Researcher: A lone tryptophan stands out among the leucines, alanines and arginines of this helical site on a DUF2867 domain-containing protein from Pseudomonadota.

The target sequence is: MSRQIAIPAAPCADAERILPGYQFADAYKVQAIHGVDAIASTRMAFAHMPLWMRVLIGARNRLGRLVGLKPAPKGGFPVVRESPDQVILGFDDKHLDFRVVVGVGGGFATVTTIVRWHNAWGRAYLAAIMPFHRAIAARVIEGVA

The starting design, an 87-residue minibinder, is: DELDELVEEIEDDPEVAVFVLGSLANMARFGGDIARRARELIARIKRRLGRSLVRRVRRYLERNRRYFEKLGFSASALDAVYEELSQ

Computed backbone of the complex, before any changes:
């Protein structure tokens, strides 16, 4: 699908600080492009997203809204923090909170997903979207290349 | 309407249809109001799909069952989707 294939990585070292008490985290990485920081990497990842992935993300978001979760804004998730080394996207909801963290360092561009659920609905929703996540998460960072 | 837009997305792609229906079936495993809402949505989606598309989705699921299991769909959830699409 992509020129670079992402490989599993350790979640970013500051995951607990970013979302205290999280219950789920995973990460994937590709080789970073020389001179491309986290802000540019995030922009490239979402700009280079193939049609099949955009369709699947769209379906996931519509499903979430149909089951009563806060919709993602059009154009993507809110930016929580931006810097050359790290971009944090995400939002909090009454059922679950999540973060998508794009970091550049050590020659790699890495995406970390972090989730904290608050109740049975949040846990059920995470179970519902886990297959979407597994299909998408590694491939998002492959768009950097 | 969110449901209409979702149906439009899955009408064009049986893989997306299995993702959506399988995800609702996973959610239905939690019981109670969560399960009731998930099952209602499955039924509403199926009713909006045409017979031809229902057969395509069922066939696609049958041929690719192991792929979906690997992604985290339970065997019972996939069985429930298959049964619903066979009616």
């Amino acid at each position: 699908m992509s020129r670079q294939i992402a490989i599993p990585a350790a979640p970013c070292a500051d995951a607990e600080r970013i979302l205290p008490g999280y219950q789920f985290a995973d990460a994937y990485k590709v080789q970073a492009i020389h001179g491309v920081d986290a802000i540019a990497s995030t922009r490239m990842a979402f700009a280079h997203m193939p049609l099949w992935m955009r369709v699947l993300i769209g379906a996931r978001n519509r499903l979430g809204r149909l089951v009563g979760l806060k919709p993602a804004p059009k154009g993507g998730f809110p930016v929580v923090r931006e810097s050359p080394d790290q971009v944090i996207l995400g939002f909090d909801d009454k059922h679950l909170d999540f973060r998508v963290v794009v970091g550049v360092g050590g020659g790699f561009a890495t995406v970390t997903t972090i989730v904290r659920w608050h109740n049975a609905w949040g846990r059920a929703y995470l179970a519902a979207i886990m297959p979407f996540h597994r299909a998408i998460a590694a491939r998002v960072i492959e768009g950097v290349a | 309407d969110e449901l209409d837009e979702l149906v439009e997305e899955i009408e064009d792609d049986p893989e997306v249809a299995v993702f959506v229906l399988g995800s609702l079936a996973n959610m239905a495993r939690f019981g109670g109001d969560i399960a009731r809402r998930a099952r209602e949505l499955i039924a509403r989606i199926k009713r909006r799909l045409g017979r031809s598309l229902v057969r395509r989705v069922r066939r696609y699921l049958e041929r690719n069952r192991r792929y979906f299991e690997k992604l985290g769909f339970s065997a019972s959830a996939l069985d429930a989707v298959y049964e619903e699409l066979s009616q």

Modeller: None of these binders has been made or assayed, so every structure and outcome here is a prediction.

Researcher: What does K70Y+F73L do, in the binder's helix 4 and the adjoining loop?

Modeller: Computed binding is essentially unchanged, so the starting design stays. Binder K70 only grazes target R134, and Y70 only grazes target R139. Leucine at 73 rests on target P131 just as phenylalanine does. Elsewhere, binder M27 loses touch with target A124.

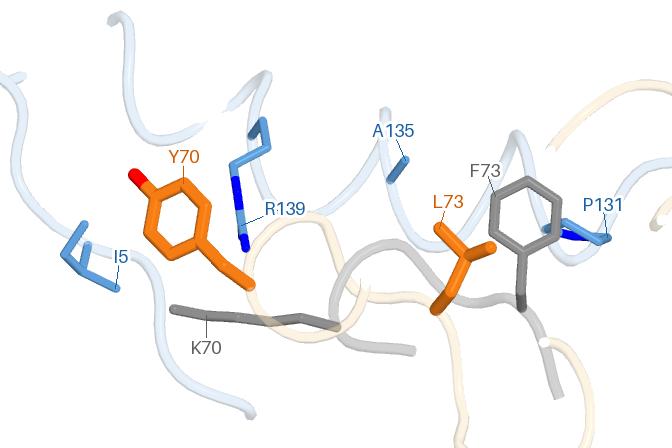
K70Y+F73L near target P131, A135 and R139, with the old binder laid onto the new pose, old side chains gray, new ones orange and target residues blue. Throughout, dashed lines are the polar contacts of just the one model drawn; the text follows the consensus of the predictions, so the two can differ.

Researcher: And L24Y+I34V, in helices 2 and 3?

Modeller: Computed binding goes down sharply. In the starting design, L24 lies against target L63, and I34 against target A120, W121 and A124. The mutant cannot be placed reliably on the target. Tyrosine may be too bulky or valine too short, but their effects cannot be separated.

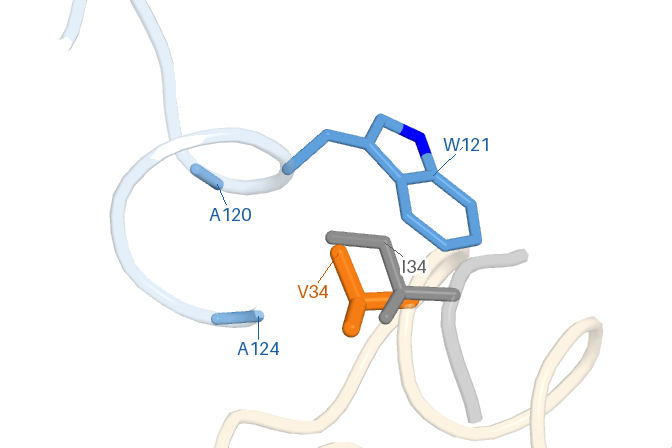
I34V beside target A120, W121 and A124.

Researcher: How about F30Y, in helix 2?

Modeller: It is computed to be neutral and is not kept. Either ring lies across target R123, A124 and A127, so the hydroxyl seems to add little. Binder E2 also gains a salt bridge to target R62, without evident benefit.

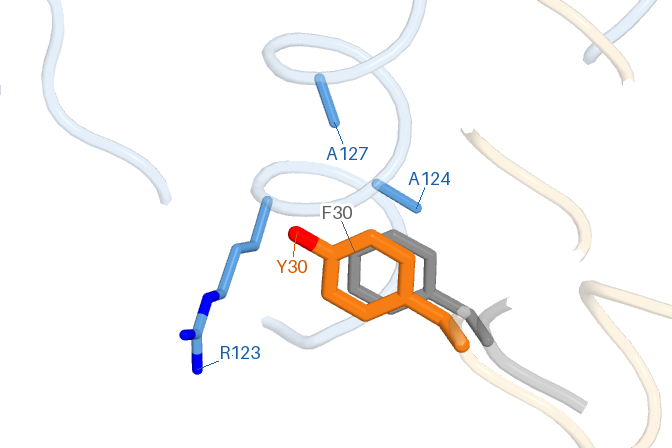
F30Y with target R123, A124 and A127.

Researcher: What happens with E2Y, in helix 1?

Modeller: Computed binding holds level, and E2 stays. Tyrosine keeps the glutamate's packing against target R65 and L66 but gives up its salt bridge to R65. That charge pair appears dispensable, or else the ring compensates for it.

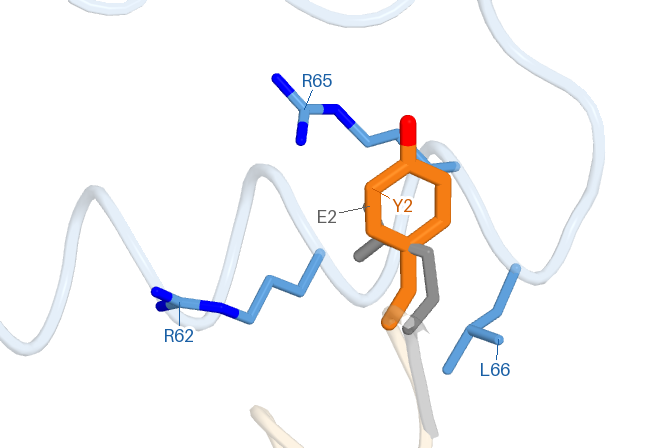
E2Y near target R62, R65 and L66.

Researcher: And E2I+F19I, across helices 1 and 2?

Modeller: The pair is computed to be unfavorable. Binder F19 spans a nonpolar patch of target L56, P131, F132 and A135, of which isoleucine reaches only L56 and F132. Binder I2 touches target R62, R65 and L66 but cannot form the salt bridge, and binder L3 and L6 both come away from L66. The reduced coverage at 19 is a plausible cause, though this mutant does not isolate it.

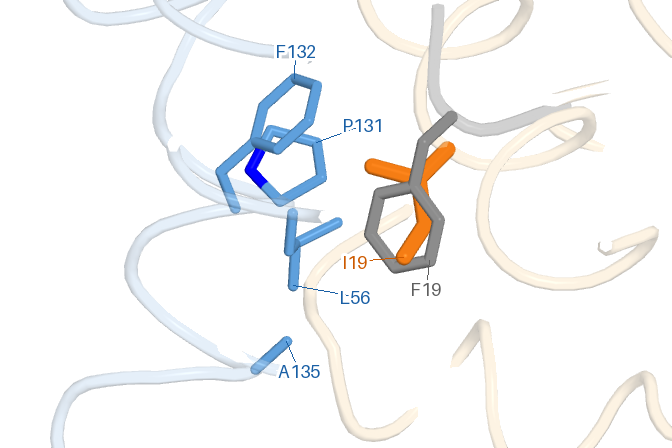
F19I among target L56, P131, F132 and A135.

Researcher: What about F19E?

Modeller: Computed binding goes down. Of the ring's partners on the target, glutamate retains only F132. A carboxylate is costly to pull out of water, and this nonpolar patch probably offers little in return.

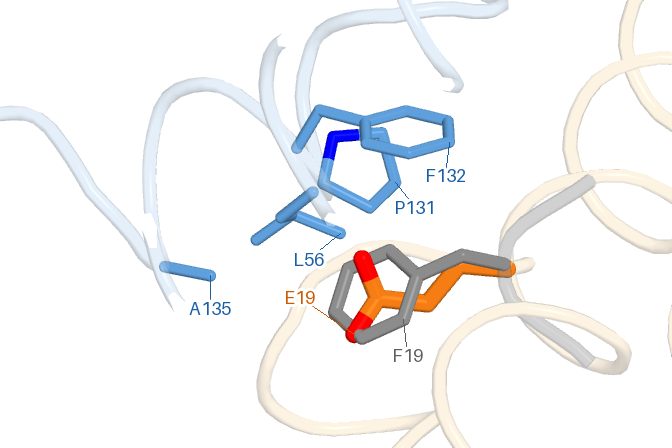
F19E with target L56, P131, F132 and A135.

Researcher: And F19R?

Modeller: That is computed to be strongly unfavorable. Where phenylalanine has a defined seat on the patch, the arginine mutant has no trustworthy bound arrangement, so its contacts are unknown. A long, charged side chain presumably suits this oily surface poorly.

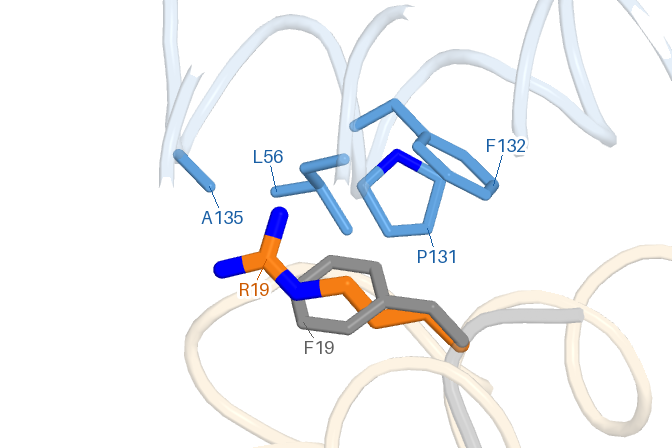
F19R laid onto the earlier design's pose, near target L56, P131, F132 and A135.

Researcher: What does E5N do, in helix 1?

Modeller: It leaves computed binding about where it was, and is not adopted. Asparagine still leans on target R62 but lacks the glutamate's salt bridge to it. Binder E2 picks up a bridge to the same arginine, which may offset the loss.

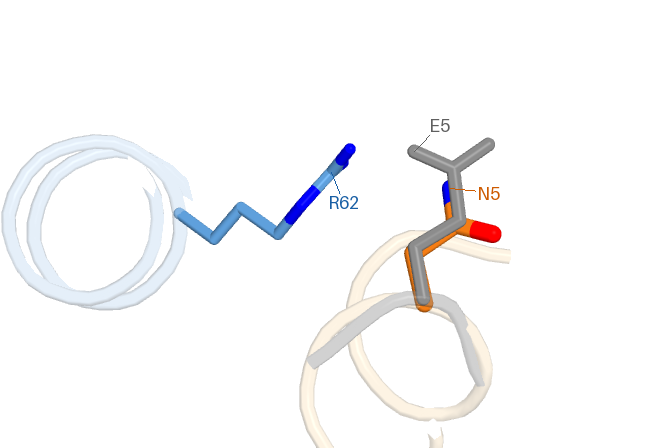
E5N beside target R62.

Researcher: How does F19N fare?

Modeller: Computed binding drops. Asparagine touches target F132 but loses L56, P131 and A135, and a new salt bridge from binder E2 to target R62 does not make up the difference. Since asparagine is neutral, charge alone cannot explain the pattern at 19. The position seems to need a broad hydrophobic face.

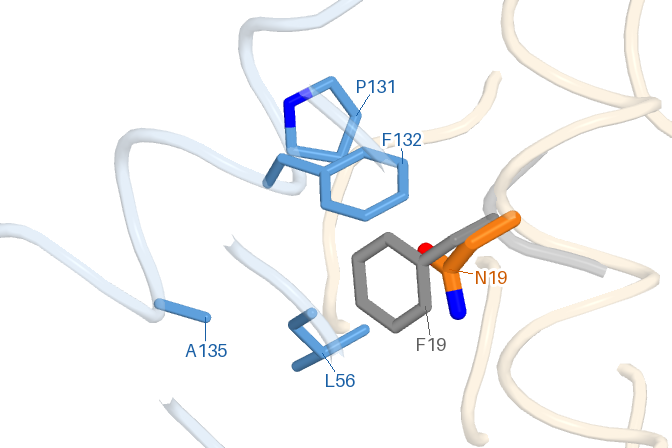
F19N with target L56, P131, F132 and A135.

Researcher: And M27F, further along helix 2?

Modeller: Computed binding goes up, making this the best design so far. Methionine sits among target V67, W121, A124 and A128. Phenylalanine keeps them all and also reaches Y125. A rigid ring probably fills the space by the target's tryptophan and tyrosine more fully than a flexible chain. Nearby, binder N26 replaces binder S23 in packing against target A128, and binder F30 leaves target R123. F27 is carried forward.

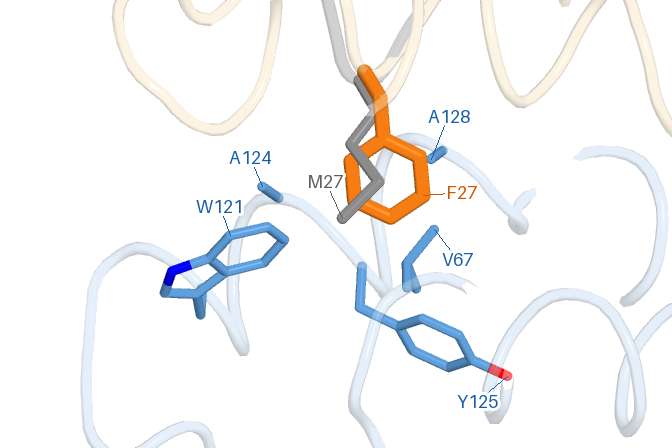
M27F among target V67, W121, A124, Y125 and A128.

Researcher: What about D33E, in helix 3?

Modeller: There is no appreciable change in computed binding, so D33 stays. Neither acid makes lasting contact with the target, which likely explains why the extra length matters so little.

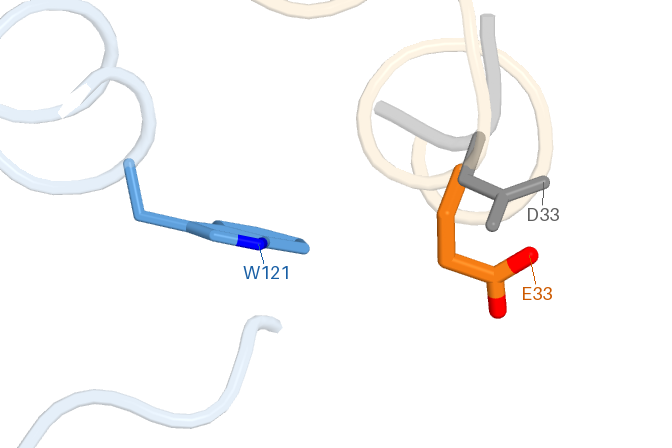
D33E shown with target W121.

Researcher: And F27W+F30V, both in helix 2?

Modeller: Computed binding falls far below that of the M27F design. Binder W27 keeps target V67, A124, Y125 and A128, adds L63 and hydrogen-bonds to the backbone of A124, but loses W121. Binder F30 covers target A124 and A127, whereas valine hardly reaches A124. The larger ring may fit awkwardly, the valine may leave surface uncovered, or both. A new hydrogen bond does not guarantee a better interface.

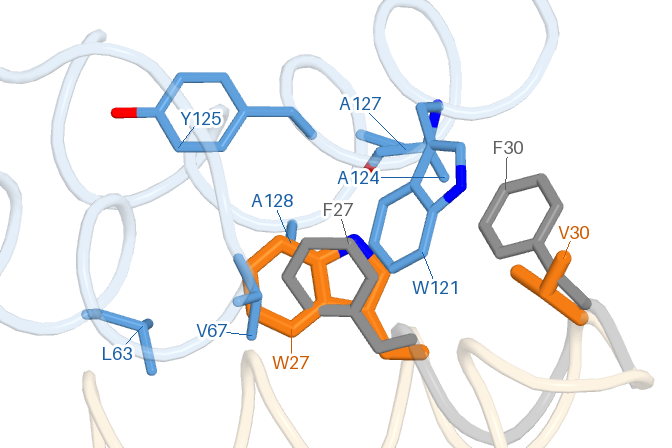
F27W+F30V with target L63, V67, W121, A124, Y125, A127 and A128.

Researcher: What happens with E9L+S23G, in helices 1 and 2?

Modeller: This pair is computed to be favorable, and it joins F27 in the best design so far. Binder position 9 trades packing and a salt bridge with target R62 for nonpolar contact with target A59. Binder S23 hydrogen-bonds to the backbone of target A128, while glycine merely brushes that residue. Binder N26 shifts from A128 to target A127, packing there and hydrogen-bonding to its backbone, and binder F30 regains target R123. Leucine may suit the surface around A59, and glycine may let helix 2 settle better, but neither can be credited alone.

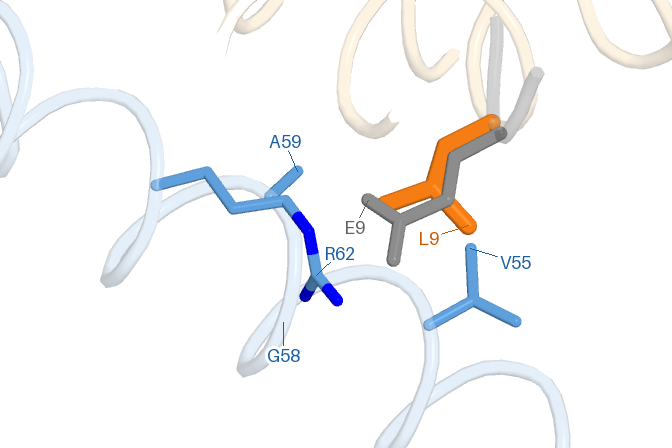
E9L near target V55, G58, A59 and R62.

Researcher: How about N26L+I34G, in helices 2 and 3?

Modeller: Computed binding goes down steeply, and no dependable model of the complex emerges. Leucine's side chain cannot make N26's hydrogen bond to target A127. Glycine removes the side chain that meets target A120, W121 and A124, and may also loosen helix 3. Either substitution could be responsible.

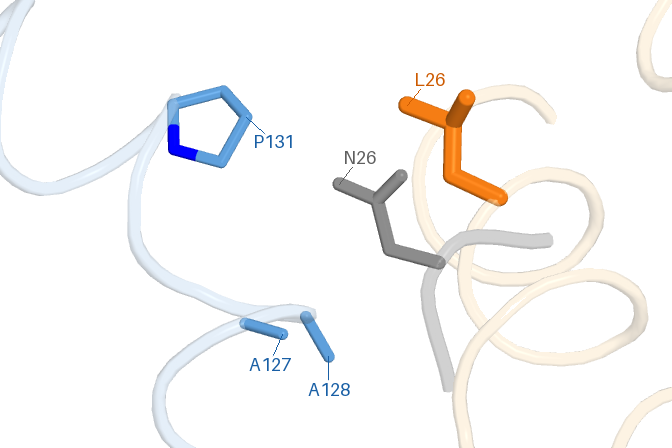
N26L laid onto the earlier design's pose, near target A127, A128 and P131.

Researcher: And G23M, in helix 2?

Modeller: It is computed to be highly unfavorable. Where glycine only skims target A128, methionine packs against L63, A128, I129 and F132. Binder L9 and V16 also gain target V55, and binder V20 gains target L63. However, binder N26 loses both its hydrogen bond and its packing with target A127, and binder L3 leaves target L66. The added bulk probably wedges the binder into a poorer position despite the new contacts.

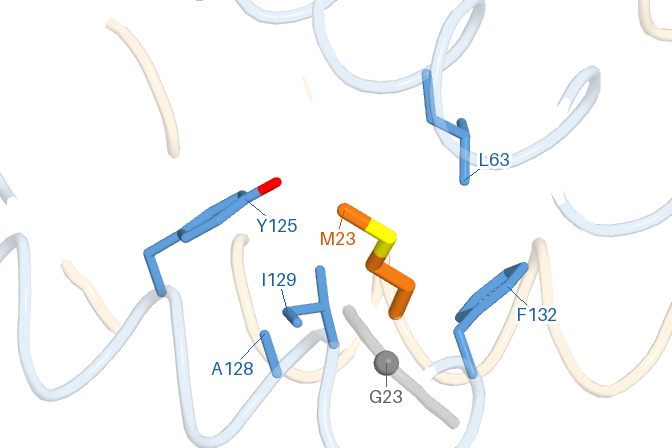
G23M among target L63, Y125, A128, I129 and F132.

Researcher: What does L3F+L24E do, in helices 1 and 2?

Modeller: It brings a large fall in computed binding. The binder's L3 and L24 normally meet target L66 and L63, respectively, and the mutant's placement is too uncertain to read new contacts. A charge against L63 is a likely liability, although the larger ring at 3 could contribute.

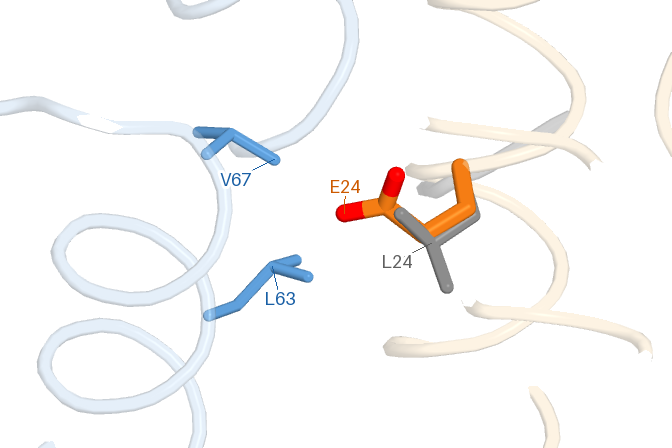
L24E laid onto the earlier design's pose, beside target L63 and V67.

Researcher: And F19L+I34G, in helices 2 and 3?

Modeller: Computed binding goes down by a wide margin. Leucine at 19 holds target P131 and F132 but misses L56 and A135. At 34, the packing against target A120, W121 and A124 shrinks to a faint touch on W121. Binder L9 gains target V55, G58 and R62, while binder L3 loses target L66. Thinning two hydrophobic contacts at once probably explains the result, though the share of each is unknown.

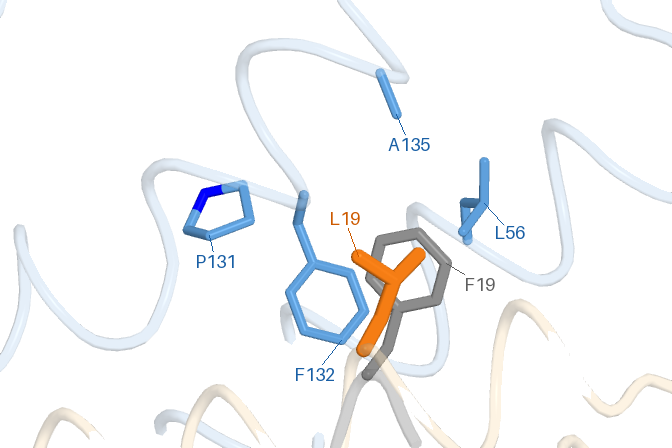
F19L with target L56, P131, F132 and A135.

Researcher: Which design comes out best overall?

Modeller: The one carrying E9L+S23G+M27F. Its computed binding is far above the starting design's, and its interface is modelled with confidence.

Its sequence is: DELDELVELIEDDPEVAVFVLGGLANFARFGGDIARRARELIARIKRRLGRSLVRRVRRYLERNRRYFEKLGFSASALDAVYEELSQ

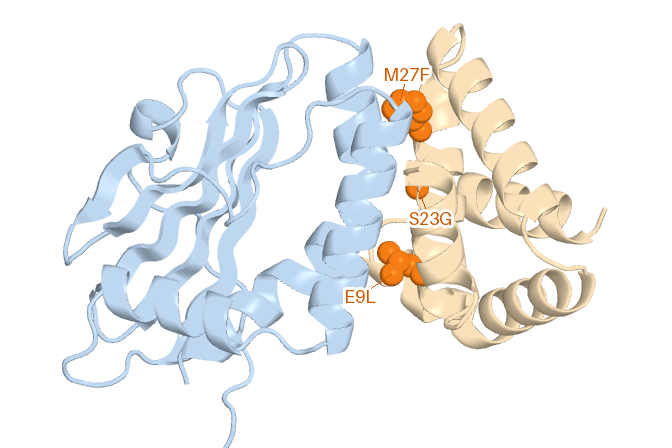
The whole final complex, with the target pale blue, the binder pale orange and the E9L, S23G and M27F substitutions as orange spheres.

Researcher: So what does this target want from a binder?

Modeller: The predictions favor a hydrophobic face centered on the binder's helix 2. It has phenylalanine at 19, over target L56, P131, F132 and A135, and phenylalanine at 27, against target W121 and Y125. At 30, phenylalanine and tyrosine serve about equally. Position 23 does best small, apparently leaving binder N26 able to hydrogen-bond to the backbone of target A127.

Around that core, they favor aliphatic side chains: binder L9 on target A59, binder L24 on target L63, and binder I34 by target W121. The evidence for those positions comes only from paired substitutions. The salt bridges from binder E2 and E5 can each be given up with little computed effect, and the substitutions at 33, 70 and 73 make little difference.

The predictions argue against charged or polar residues at 19 and bulk at 23. Less certainly, they also disfavor smaller aliphatic residues at 19, tyrosine or glutamate at 24, a shortened side chain at 34, and tryptophan at 27 combined with valine at 30.